# Mutations in a nanobody designed against glycine cleavage system H protein

Target, glycine cleavage system H protein: MSEVLDNLRYSEEHEWAQQGEGQIVRVGITDHAQHLLGDIVFVEFPEIGTAVSAGDSVGSIESVKTVSELYSPISGTVTRVNEALEDSPELLNGQPYGEGWIYEVEIEGDYASATAGLLDAAAYRELVGE

Starting nanobody, numbered sequentially along the chain: QVQLVESGGGLVQAGGSLRLSCAASGFTGGIRLMAWYRQAPGKEREWVAAIKAKGNKTKYADSVKGRFTISRDNAKNTVYLQMNSLKPEDTAVYYCYVYAGGLYWGQGTQVTVSA

Here is the predicted structure of the unmutated complex.
């Protein structure tokens, strides 16, 4: 049974958004997604400084058995990536909501507006079948 | 009209070598990642190797490390997989894929390693 945190917003592509300081939103993959992928070996990050729109393909995650695209859950500008994943991509498997975060986006406007199209935890649990 | 064309597969005896190529055409933006997967009959796909455009960083699956070398020719938008010391367990269809604002896959090329 996959863990779903109550205070995050989720996309149908299994990415989460977390409100950070100011206009910063942190993004990663869900516990459900890391289970589907298996052992993760490689991440192609979004490029820092790039403007992205919600739903855009911004990068990829490779596991021992498959590859998946990263789709930004929100619109904004990529400001940071988690460089620890270059050497330790297994953090995505072990700590998908913690040290396995992937990138940060600077949004315009407030978090509620920027994430209005995303699922809350209850809706996401229903999407993944639990 | 994005296109990925793999070549270089074939039949080889154990201990031999092959060089796979994957030529990418029709991309208007930069190709940020070029990579290889393989799939043997009745088995799940297995990630093999990848090379990032930025810094030409490479990474390999443990099963091929030291035997396979991935490289790219940016002028030709082509990725290569040099496969040395081939073993029967390397027998598979090898698929090229790239990340360039999305994932794109080739049709695959067969590699058969006989004892």
């Amino acid at each position: 049974m996959s863990e779903v945190l109550d205070n995050l917003r989720y996309s149908e592509e299994h990415e989460w958004a977390q409100q950070g300081e100011g206009q910063i939103v942190r993004v990663g993959i869900t516990d459900h997604a890391q289970h589907l992928l298996g052992d993760i070996v490689f991440v192609e990050f979004p490029e820092i400084g790039t403007a992205v729109s919600a739903g855009d393909s911004v990068g990829s995650i490779e596991s021992v058995k498959t590859v998946s695209e990263l789709y930004s859950p929100i619109s904004g500008t990529v400001t940071r990536v988690n460089e620890a994943l270059e050497d330790s991509p297994e953090l995505l498997n072990g700590q998908p909501y913690g040290e396995g975060w992937i990138y940060e986006v600077e949004i315009e406007g407030d978090y509620a507006s920027a994430t209005a199209g995303l699922l809350d935890a209850a809706a996401y649990r229903e999407l993944v079948g639990e | 009209q994005v296109q990925l064309v793999e070549s270089g597969g074939g039949l080889v005896q154990a201990g031999g070598s092959l060089r796979l190529s994957c030529a990418a055409s029709g991309f208007t933006g930069g190709i940020r990642l070029m990579a290889w997967y393989r799939q043997a009959p009745g088995k799940e796909r297995e990630w093999v190797a990848a090379i990032k455009a930025k810094g030409n960083k490479t990474k390999y699956a443990d099963s091929v490390k030291g035997r396979f070398t991935i490289s790219r020719d940016n002028a030709k938008n082509t990725v290569y997989l040099q496969m040395n010391s081939l073993k029967p367990e390397d027998t598979a269809v090898y698929y090229c894929y790239v990340y360039a604002g999305g994932l794109y896959w080739g049709q695959g090329t067969q590699v058969t390693v006989s004892a």

All structures and effects on binding described here are computed, and none is measured.

## Leu33Met

The first candidate places methionine at binder position 33 in CDR1, where leucine rests against target Phe42. The mutation is expected to reduce affinity, so the starting design remains the incumbent. Met33 reaches target Glu44 and Glu62 as well as Phe42, and binder Trp47 gains a hydrogen bond to Glu62, but binder Leu103 loses its backbone hydrogen bond to target Glu69. A flexible, nonpolar chain may gain little from lying against acidic groups.

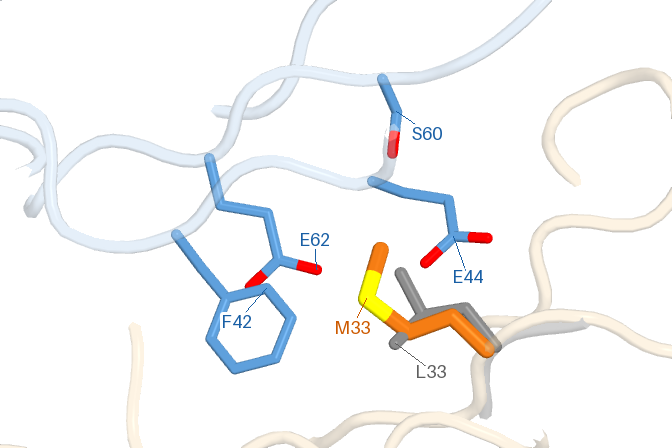
Leu33Met near target Phe42, Glu44 and Glu62, with the old side chain gray, the new one orange and target residues blue. Throughout, dashed lines are the polar contacts of just the one model drawn; the text goes by what most predictions agree on, which may be fewer bonds.

## Leu33Ala, Gly102Asp and Leu103Pro

Binder Leu33 is shortened to alanine alongside two CDR3 mutations. Gly102, which grazes target Ser57 and Glu69, becomes aspartate. Leu103, which lies against target Val67 and Glu69 and hydrogen-bonds to the latter through its backbone, becomes proline.

Together these mutations are expected to enhance affinity, and the candidate becomes the incumbent. Ala33 only brushes target Glu62 and Val67, and neither new CDR3 residue keeps a stable contact. The nanobody shifts, bringing its framework Tyr37 against target Val64 with a hydrogen bond to that residue's backbone. Binder Arg32 gains a salt bridge to target Glu69, while giving up its packing against Glu44 and its bonds to the backbone of Phe45 and Val58. The benefit may come from this repositioning, but no single mutation can be credited.

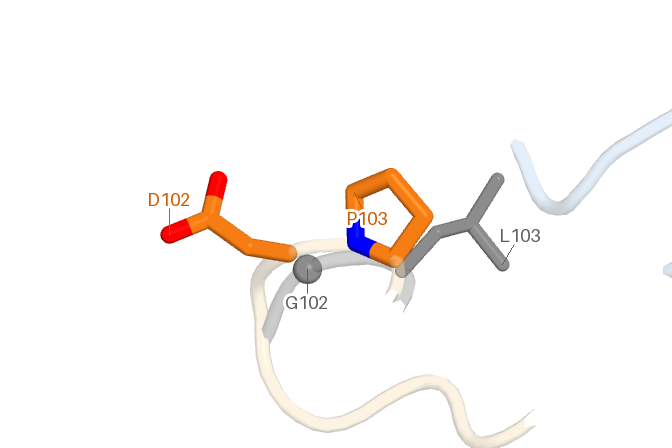
Leu103Pro and Gly102Asp, with the old binder overlaid on the new pose and no target residue near enough to draw.

## Arg32Tyr, Met34Val and Lys59Leu

In the incumbent's CDR1, Arg32 forms salt bridges with target Glu44 and Glu69, and Met34 grazes target Glu62. Its CDR2 residue Lys59 lies against target Val41, Phe42 and Pro89. Replacing them with tyrosine, valine and leucine, respectively, is expected to reduce affinity sharply. No reliable binding arrangement emerges. Removing positive charges from a binder facing an acidic surface is a plausible cause.

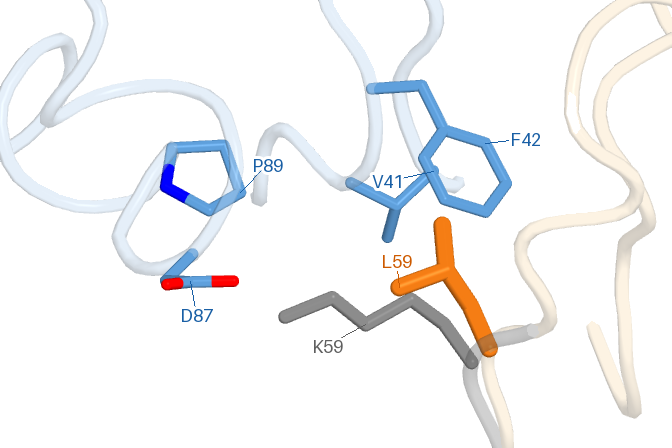
Lys59Leu overlaid on the incumbent's pose, near target Val41, Phe42 and Pro89.

## Lys59Trp

Here binder Lys59 alone changes, putting tryptophan beside target Val41, Phe42 and Pro89. A large reduction in affinity is expected, and the nanobody cannot be placed with confidence. The site may suit lysine's slender chain and terminal charge better than a broad, rigid ring.

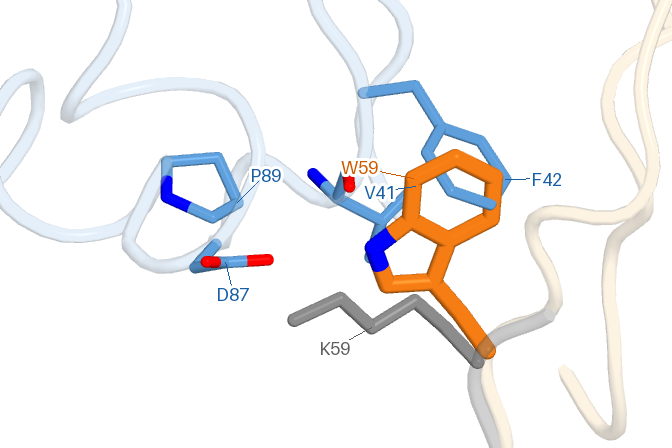
Lys59Trp superposed on the incumbent's pose, beside target Val41, Phe42, Asp87 and Pro89.

## Tyr99Phe

Binder Tyr99 in CDR3 rests on target Val67 and hydrogen-bonds to Glu69. Mutation to phenylalanine, which removes only the hydroxyl, is expected to reduce affinity. The ring still meets Val67, but the bond to Glu69 is gone, suggesting that reaching this glutamate is useful.

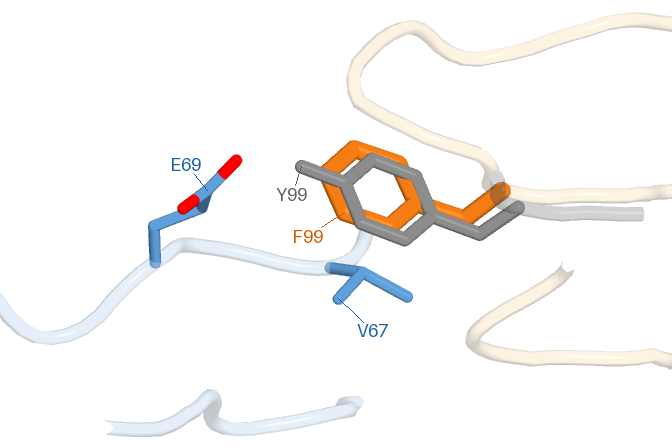
Tyr99Phe with target Val67 and Glu69.

## Gly29Leu, Ala33Leu and Asn56Asp

This candidate restores leucine at binder position 33, where alanine lightly touches target Glu62 and Val67. It also puts leucine at Gly29 in CDR1 and aspartate at Asn56 in CDR2, neither of which has a lasting target contact. The set is expected to reduce affinity greatly.

Leu29 and Asp56 still make no stable contact, while Leu33 meets target Phe42, Glu62 and Val64 in a shifted pose. Binder Tyr37 trades its hydrogen bond to the target Val64 backbone for one to Asp39. Binder Ala50 meets target Val41 and binder Lys52 pairs with target Glu62, but binder Arg32 loses its salt bridges to target Glu44 and Glu69. Added bulk at position 33 may push the nanobody out of its favored position.

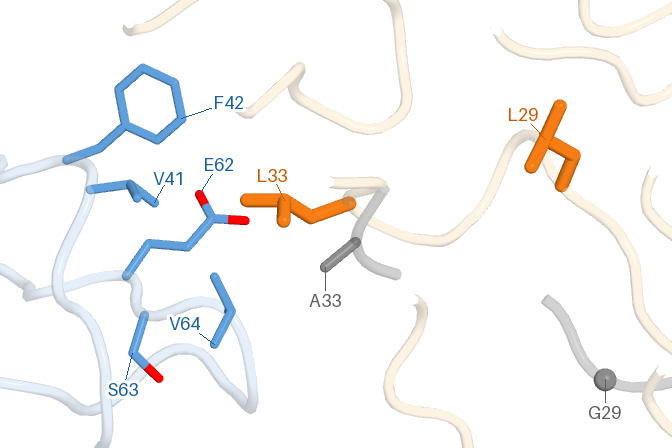
Ala33Leu and Gly29Leu, with the old binder overlaid on the new pose and target Phe42, Glu62 and Val64 drawn.

## Ala50Asp, Ile51Phe and Tyr99Trp

In CDR2, Ala50 sits against target Phe42 and Ile51 skims it. They become aspartate and phenylalanine, while binder Tyr99, the partner of target Val67 and Glu69, becomes tryptophan. Expected affinity is much reduced, and no dependable complex is obtained. Aspartate could be poorly accommodated between Phe42 and the nearby target Glu62, although this candidate does not separate the mutations.

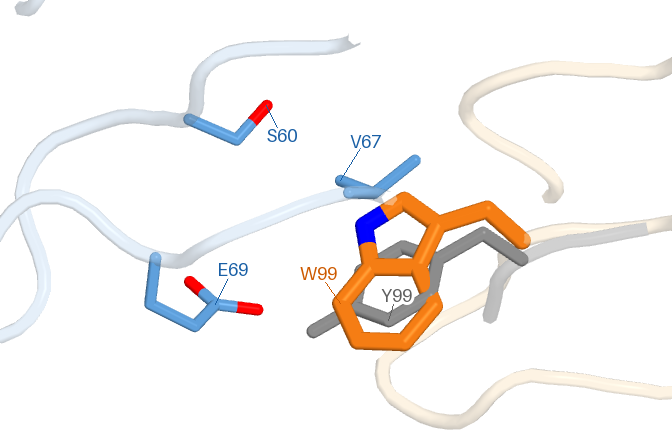
Tyr99Trp overlaid on the incumbent's pose, near target Ser60, Val67 and Glu69.

## Thr58Leu, Lys59Arg and Tyr99Trp

Tyr99Trp now accompanies different CDR2 mutations. Leucine replaces Thr58, at the fringe of target Phe42, and arginine replaces Lys59, against target Val41, Phe42 and Pro89. The combination is expected to reduce affinity steeply, and its binding geometry is uncertain. Arginine preserves the charge, so any harm at position 59 would more likely reflect its wider end group.

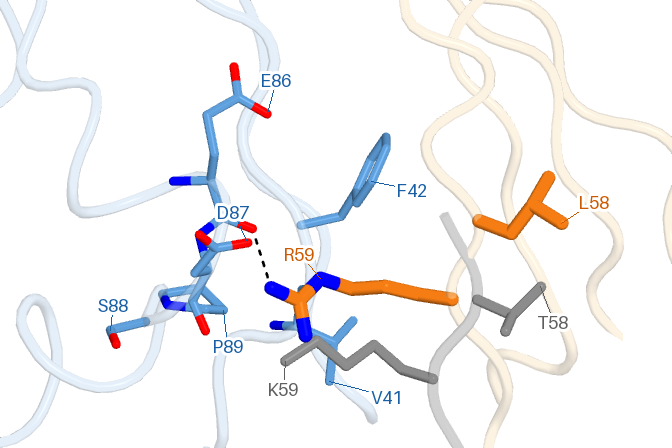
Lys59Arg and Thr58Leu with target Val41, Phe42, Asp87 and Pro89.

## Tyr99Trp

Tryptophan is next introduced alone at binder position 99, where tyrosine contacts target Val67 and Glu69. This mutation is expected to enhance affinity and is carried into the new incumbent. Trp99 lacks the hydrogen bond to Glu69 but spreads across target Ser60, Val67 and Glu69. Broader packing probably more than repays the lost bond, which the smaller phenylalanine cannot do. The result also points to the CDR2 mutations as the liabilities in the preceding two candidates.

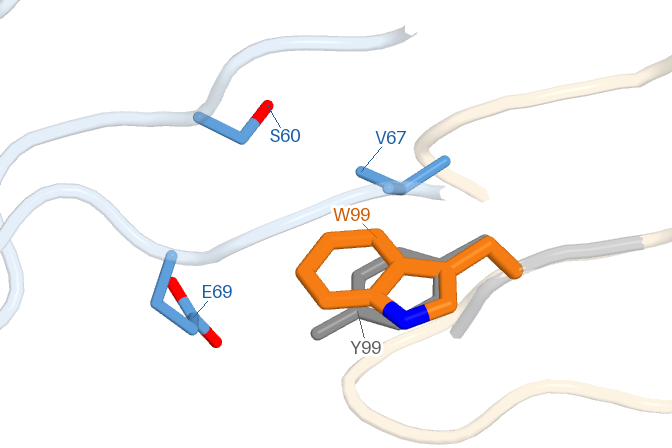
Tyr99Trp with target Ser60, Val67 and Glu69.

## Arg32Leu, Ala33Lys and Trp99Arg

In this incumbent, Arg32 pairs with target Glu44 and Glu69 and hydrogen-bonds to the Gly59 backbone. It becomes leucine, while binder Ala33, grazing target Glu62 and Val67, becomes lysine and the newly installed Trp99 becomes arginine. These changes are expected to reduce affinity severely, leaving no trustworthy pose. Positive charges elsewhere apparently cannot make up for losing both Arg32 and the aromatic ring.

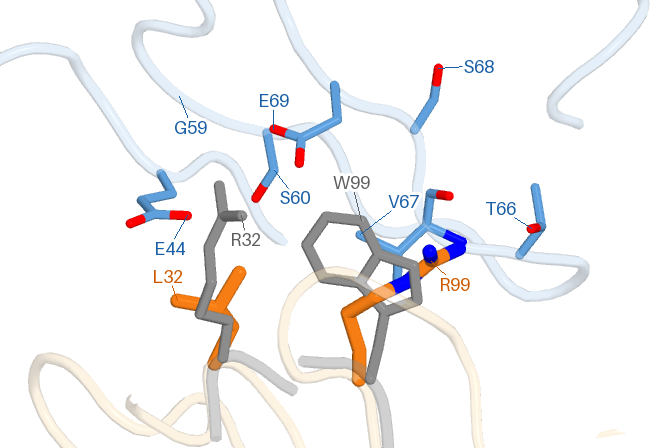
Trp99Arg and Arg32Leu overlaid on the incumbent's pose, with target Glu44, Ser60, Val67 and Glu69.

## Arg32Gly, Ala33Gly and Ile51Phe

Glycines replace the binder's salt-bridging Arg32 and its neighbor Ala33, and phenylalanine replaces Ile51 at the edge of target Phe42. A marked reduction in affinity is expected. With no well-defined complex, the cause is uncertain, but the glycines remove the arginine's charge and may loosen CDR1, while the bulkier residue 51 could disturb CDR2.

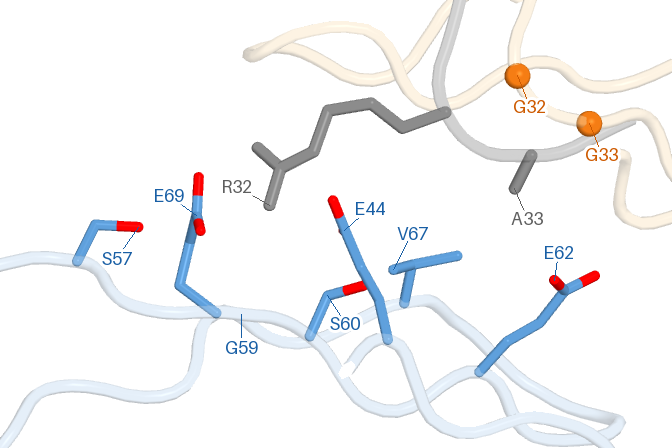
Arg32Gly and Ala33Gly superposed on the incumbent's pose, near target Glu44, Gly59, Glu62 and Glu69.

## Arg32Thr, Lys52Asn and Thr58Ile

Binder Lys52 in CDR2 lies along target Phe42, hydrogen-bonds to the Val43 backbone and forms a salt bridge with Glu86. It becomes asparagine, together with threonine at binder Arg32 and isoleucine at the peripheral Thr58. The candidate is expected to reduce affinity substantially and has no convincing placement. Short, neutral side chains at 32 and 52 probably lack both the reach and the charge to hold the target's glutamates.

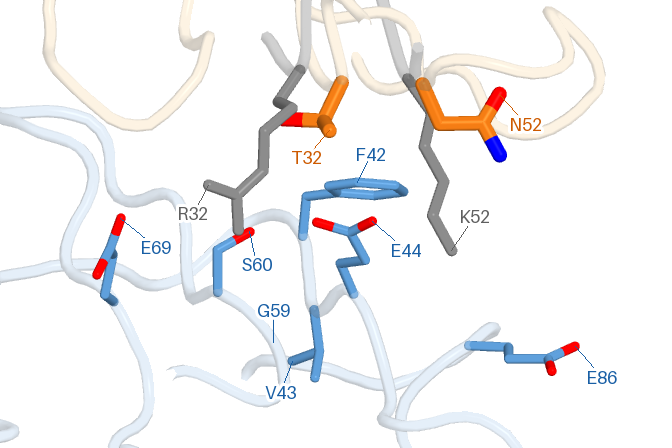
Arg32Thr and Lys52Asn with target Phe42, Val43, Glu44, Glu69 and Glu86.

## Ile51Leu, Lys57Ser and Gly101Met

Serine replaces CDR2 Lys57, which rests against target Phe42 and Glu86 and pairs with Asp87. Binder Ile51 and CDR3 Gly101, in marginal contact with target Phe42 and Glu69 respectively, become leucine and methionine. The expected effect is a large reduction in affinity, with the pose unresolved. Loss of the lysine's packing and salt bridge is a likely contributor, though the other mutations may share the cost.

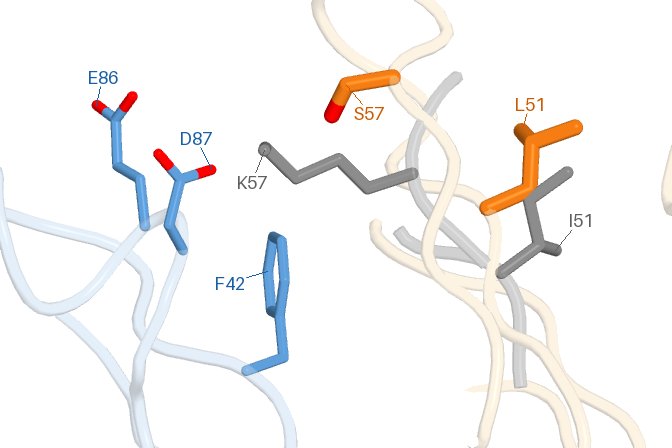
Lys57Ser and Ile51Leu with target Phe42, Glu86 and Asp87.

## Ala50Val

Binder Ala50 makes only glancing contact with target Phe42 and Glu62 in the incumbent. Enlarging it to valine is expected to reduce affinity sharply. No reliable pose is available to show why, but the space may be too tight for a branched side chain.

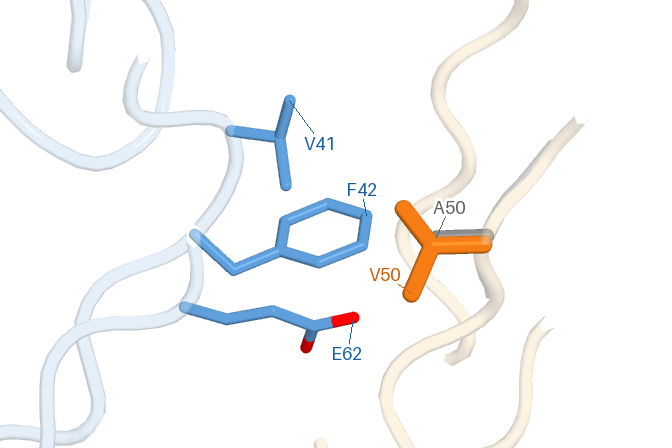
Ala50Val overlaid on the incumbent's pose, beside target Val41, Phe42 and Glu62.

## Ala50Met

Methionine offers a longer, unbranched replacement for the same alanine near target Phe42 and Glu62. It too is expected to reduce affinity greatly, again without a settled pose. Taken with valine, this suggests that size is the constraint: a lightly contacting residue need not have room to grow.

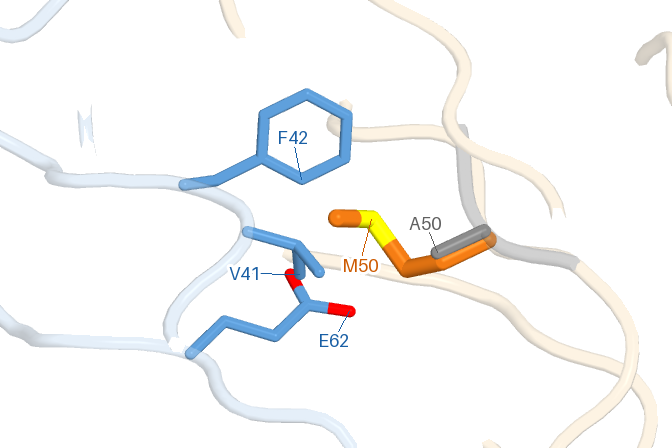
Ala50Met superposed on the incumbent's pose, with target Val41, Phe42 and Glu62.

## Arg32Tyr, Ile51Thr and Tyr97His

Binder Tyr97 in CDR3, which leans on target Val67, becomes histidine. Tyrosine replaces the glutamate-binding Arg32, and threonine replaces Ile51 near target Phe42. Jointly, the mutations are expected to reduce affinity by a wide margin, and the complex is poorly defined. Tyrosine cannot supply arginine's salt bridges, and the smaller, more polar histidine may cover Val67 less well.

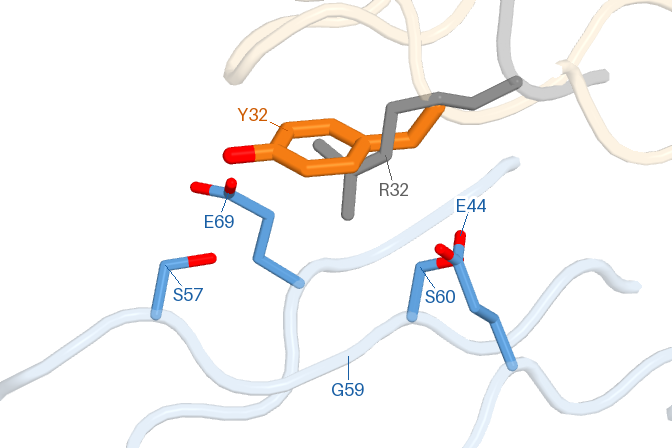
Arg32Tyr with target Glu44, Gly59 and Glu69.

## Tyr97Gly

This candidate removes only the side chain of binder Tyr97 from beside target Val67. Expected affinity is strongly reduced, and no credible arrangement is found. The ring probably helps cover the valine, although glycine could also destabilize the base of CDR3.

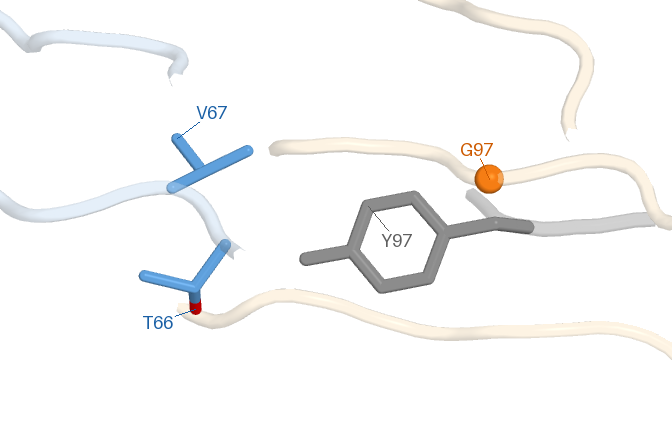
Tyr97Gly with target Thr66 and Val67.

## Arg32Lys, Trp99Phe and Asp102Gly

Lysine replaces binder Arg32, which engages target Glu44, Gly59 and Glu69, and phenylalanine replaces Trp99 over target Ser60, Val67 and Glu69. Binder Asp102, which has no persistent contact, reverts to glycine. The candidate is expected to reduce affinity, so the incumbent stands.

Lys32 retains only the Glu69 salt bridge, and Phe99 touches only Val67. Binder Ala33 and Lys52 gain packing against target Glu62 and Glu44 respectively, but binder Tyr97 loses Val67. Keeping charge and aromatic character seems to preserve part of the interface, without the span of arginine and tryptophan.

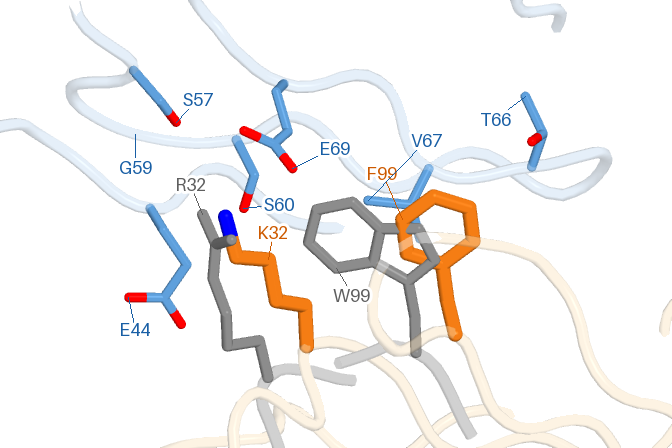
Arg32Lys and Trp99Phe with target Glu44, Ser60, Val67 and Glu69.

## Leu33Ala, Tyr99Trp, Gly102Asp and Leu103Pro combined

The best design overall carries these four mutations, which together are expected to enhance affinity greatly over the starting nanobody.

Final sequence: QVQLVESGGGLVQAGGSLRLSCAASGFTGGIRAMAWYRQAPGKEREWVAAIKAKGNKTKYADSVKGRFTISRDNAKNTVYLQMNSLKPEDTAVYYCYVWAGDPYWGQGTQVTVSA

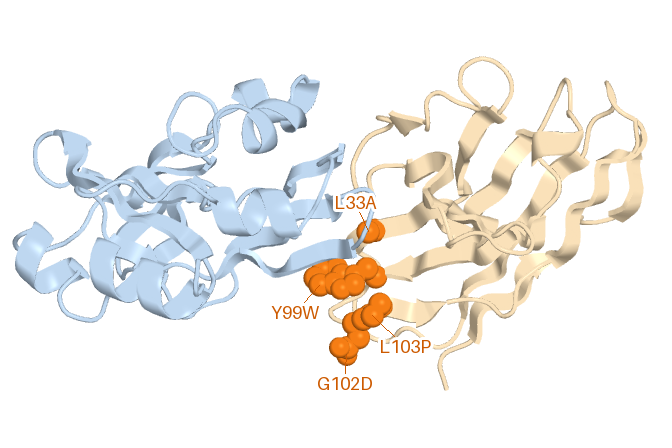
The final complex, with the target pale blue, the binder pale orange and side chains that differ from the start as orange spheres.

The predictions favor a binder that covers the target's hydrophobic Val41, Phe42, Val64 and Val67 while reaching the surrounding acidic residues with long, positive side chains. Arginine suits binder position 32, where it spans target Glu44 and Glu69. Lysines at 52, 57 and 59 lay their chains around target Phe42, with the first two also pairing with Glu86 and Asp87. Among these basic residues only Lys59 is mutated alone, so support for the others rests on contacts and combined mutations.

Aromatic residues carry the rest of the modelled interface. Framework Tyr37 and Trp47 cover target Val64, although neither is varied, and Tyr97 and Trp99 cover target Val67. At position 99, tryptophan is favored over tyrosine, and tyrosine over phenylalanine. Alanine is preferred at 50 and, in company with Asp102 and Pro103, at 33. The predictions argue against enlarging either alanine, placing a bulky ring at 59, removing the ring at 97, or trading the basic interface residues for neutral ones.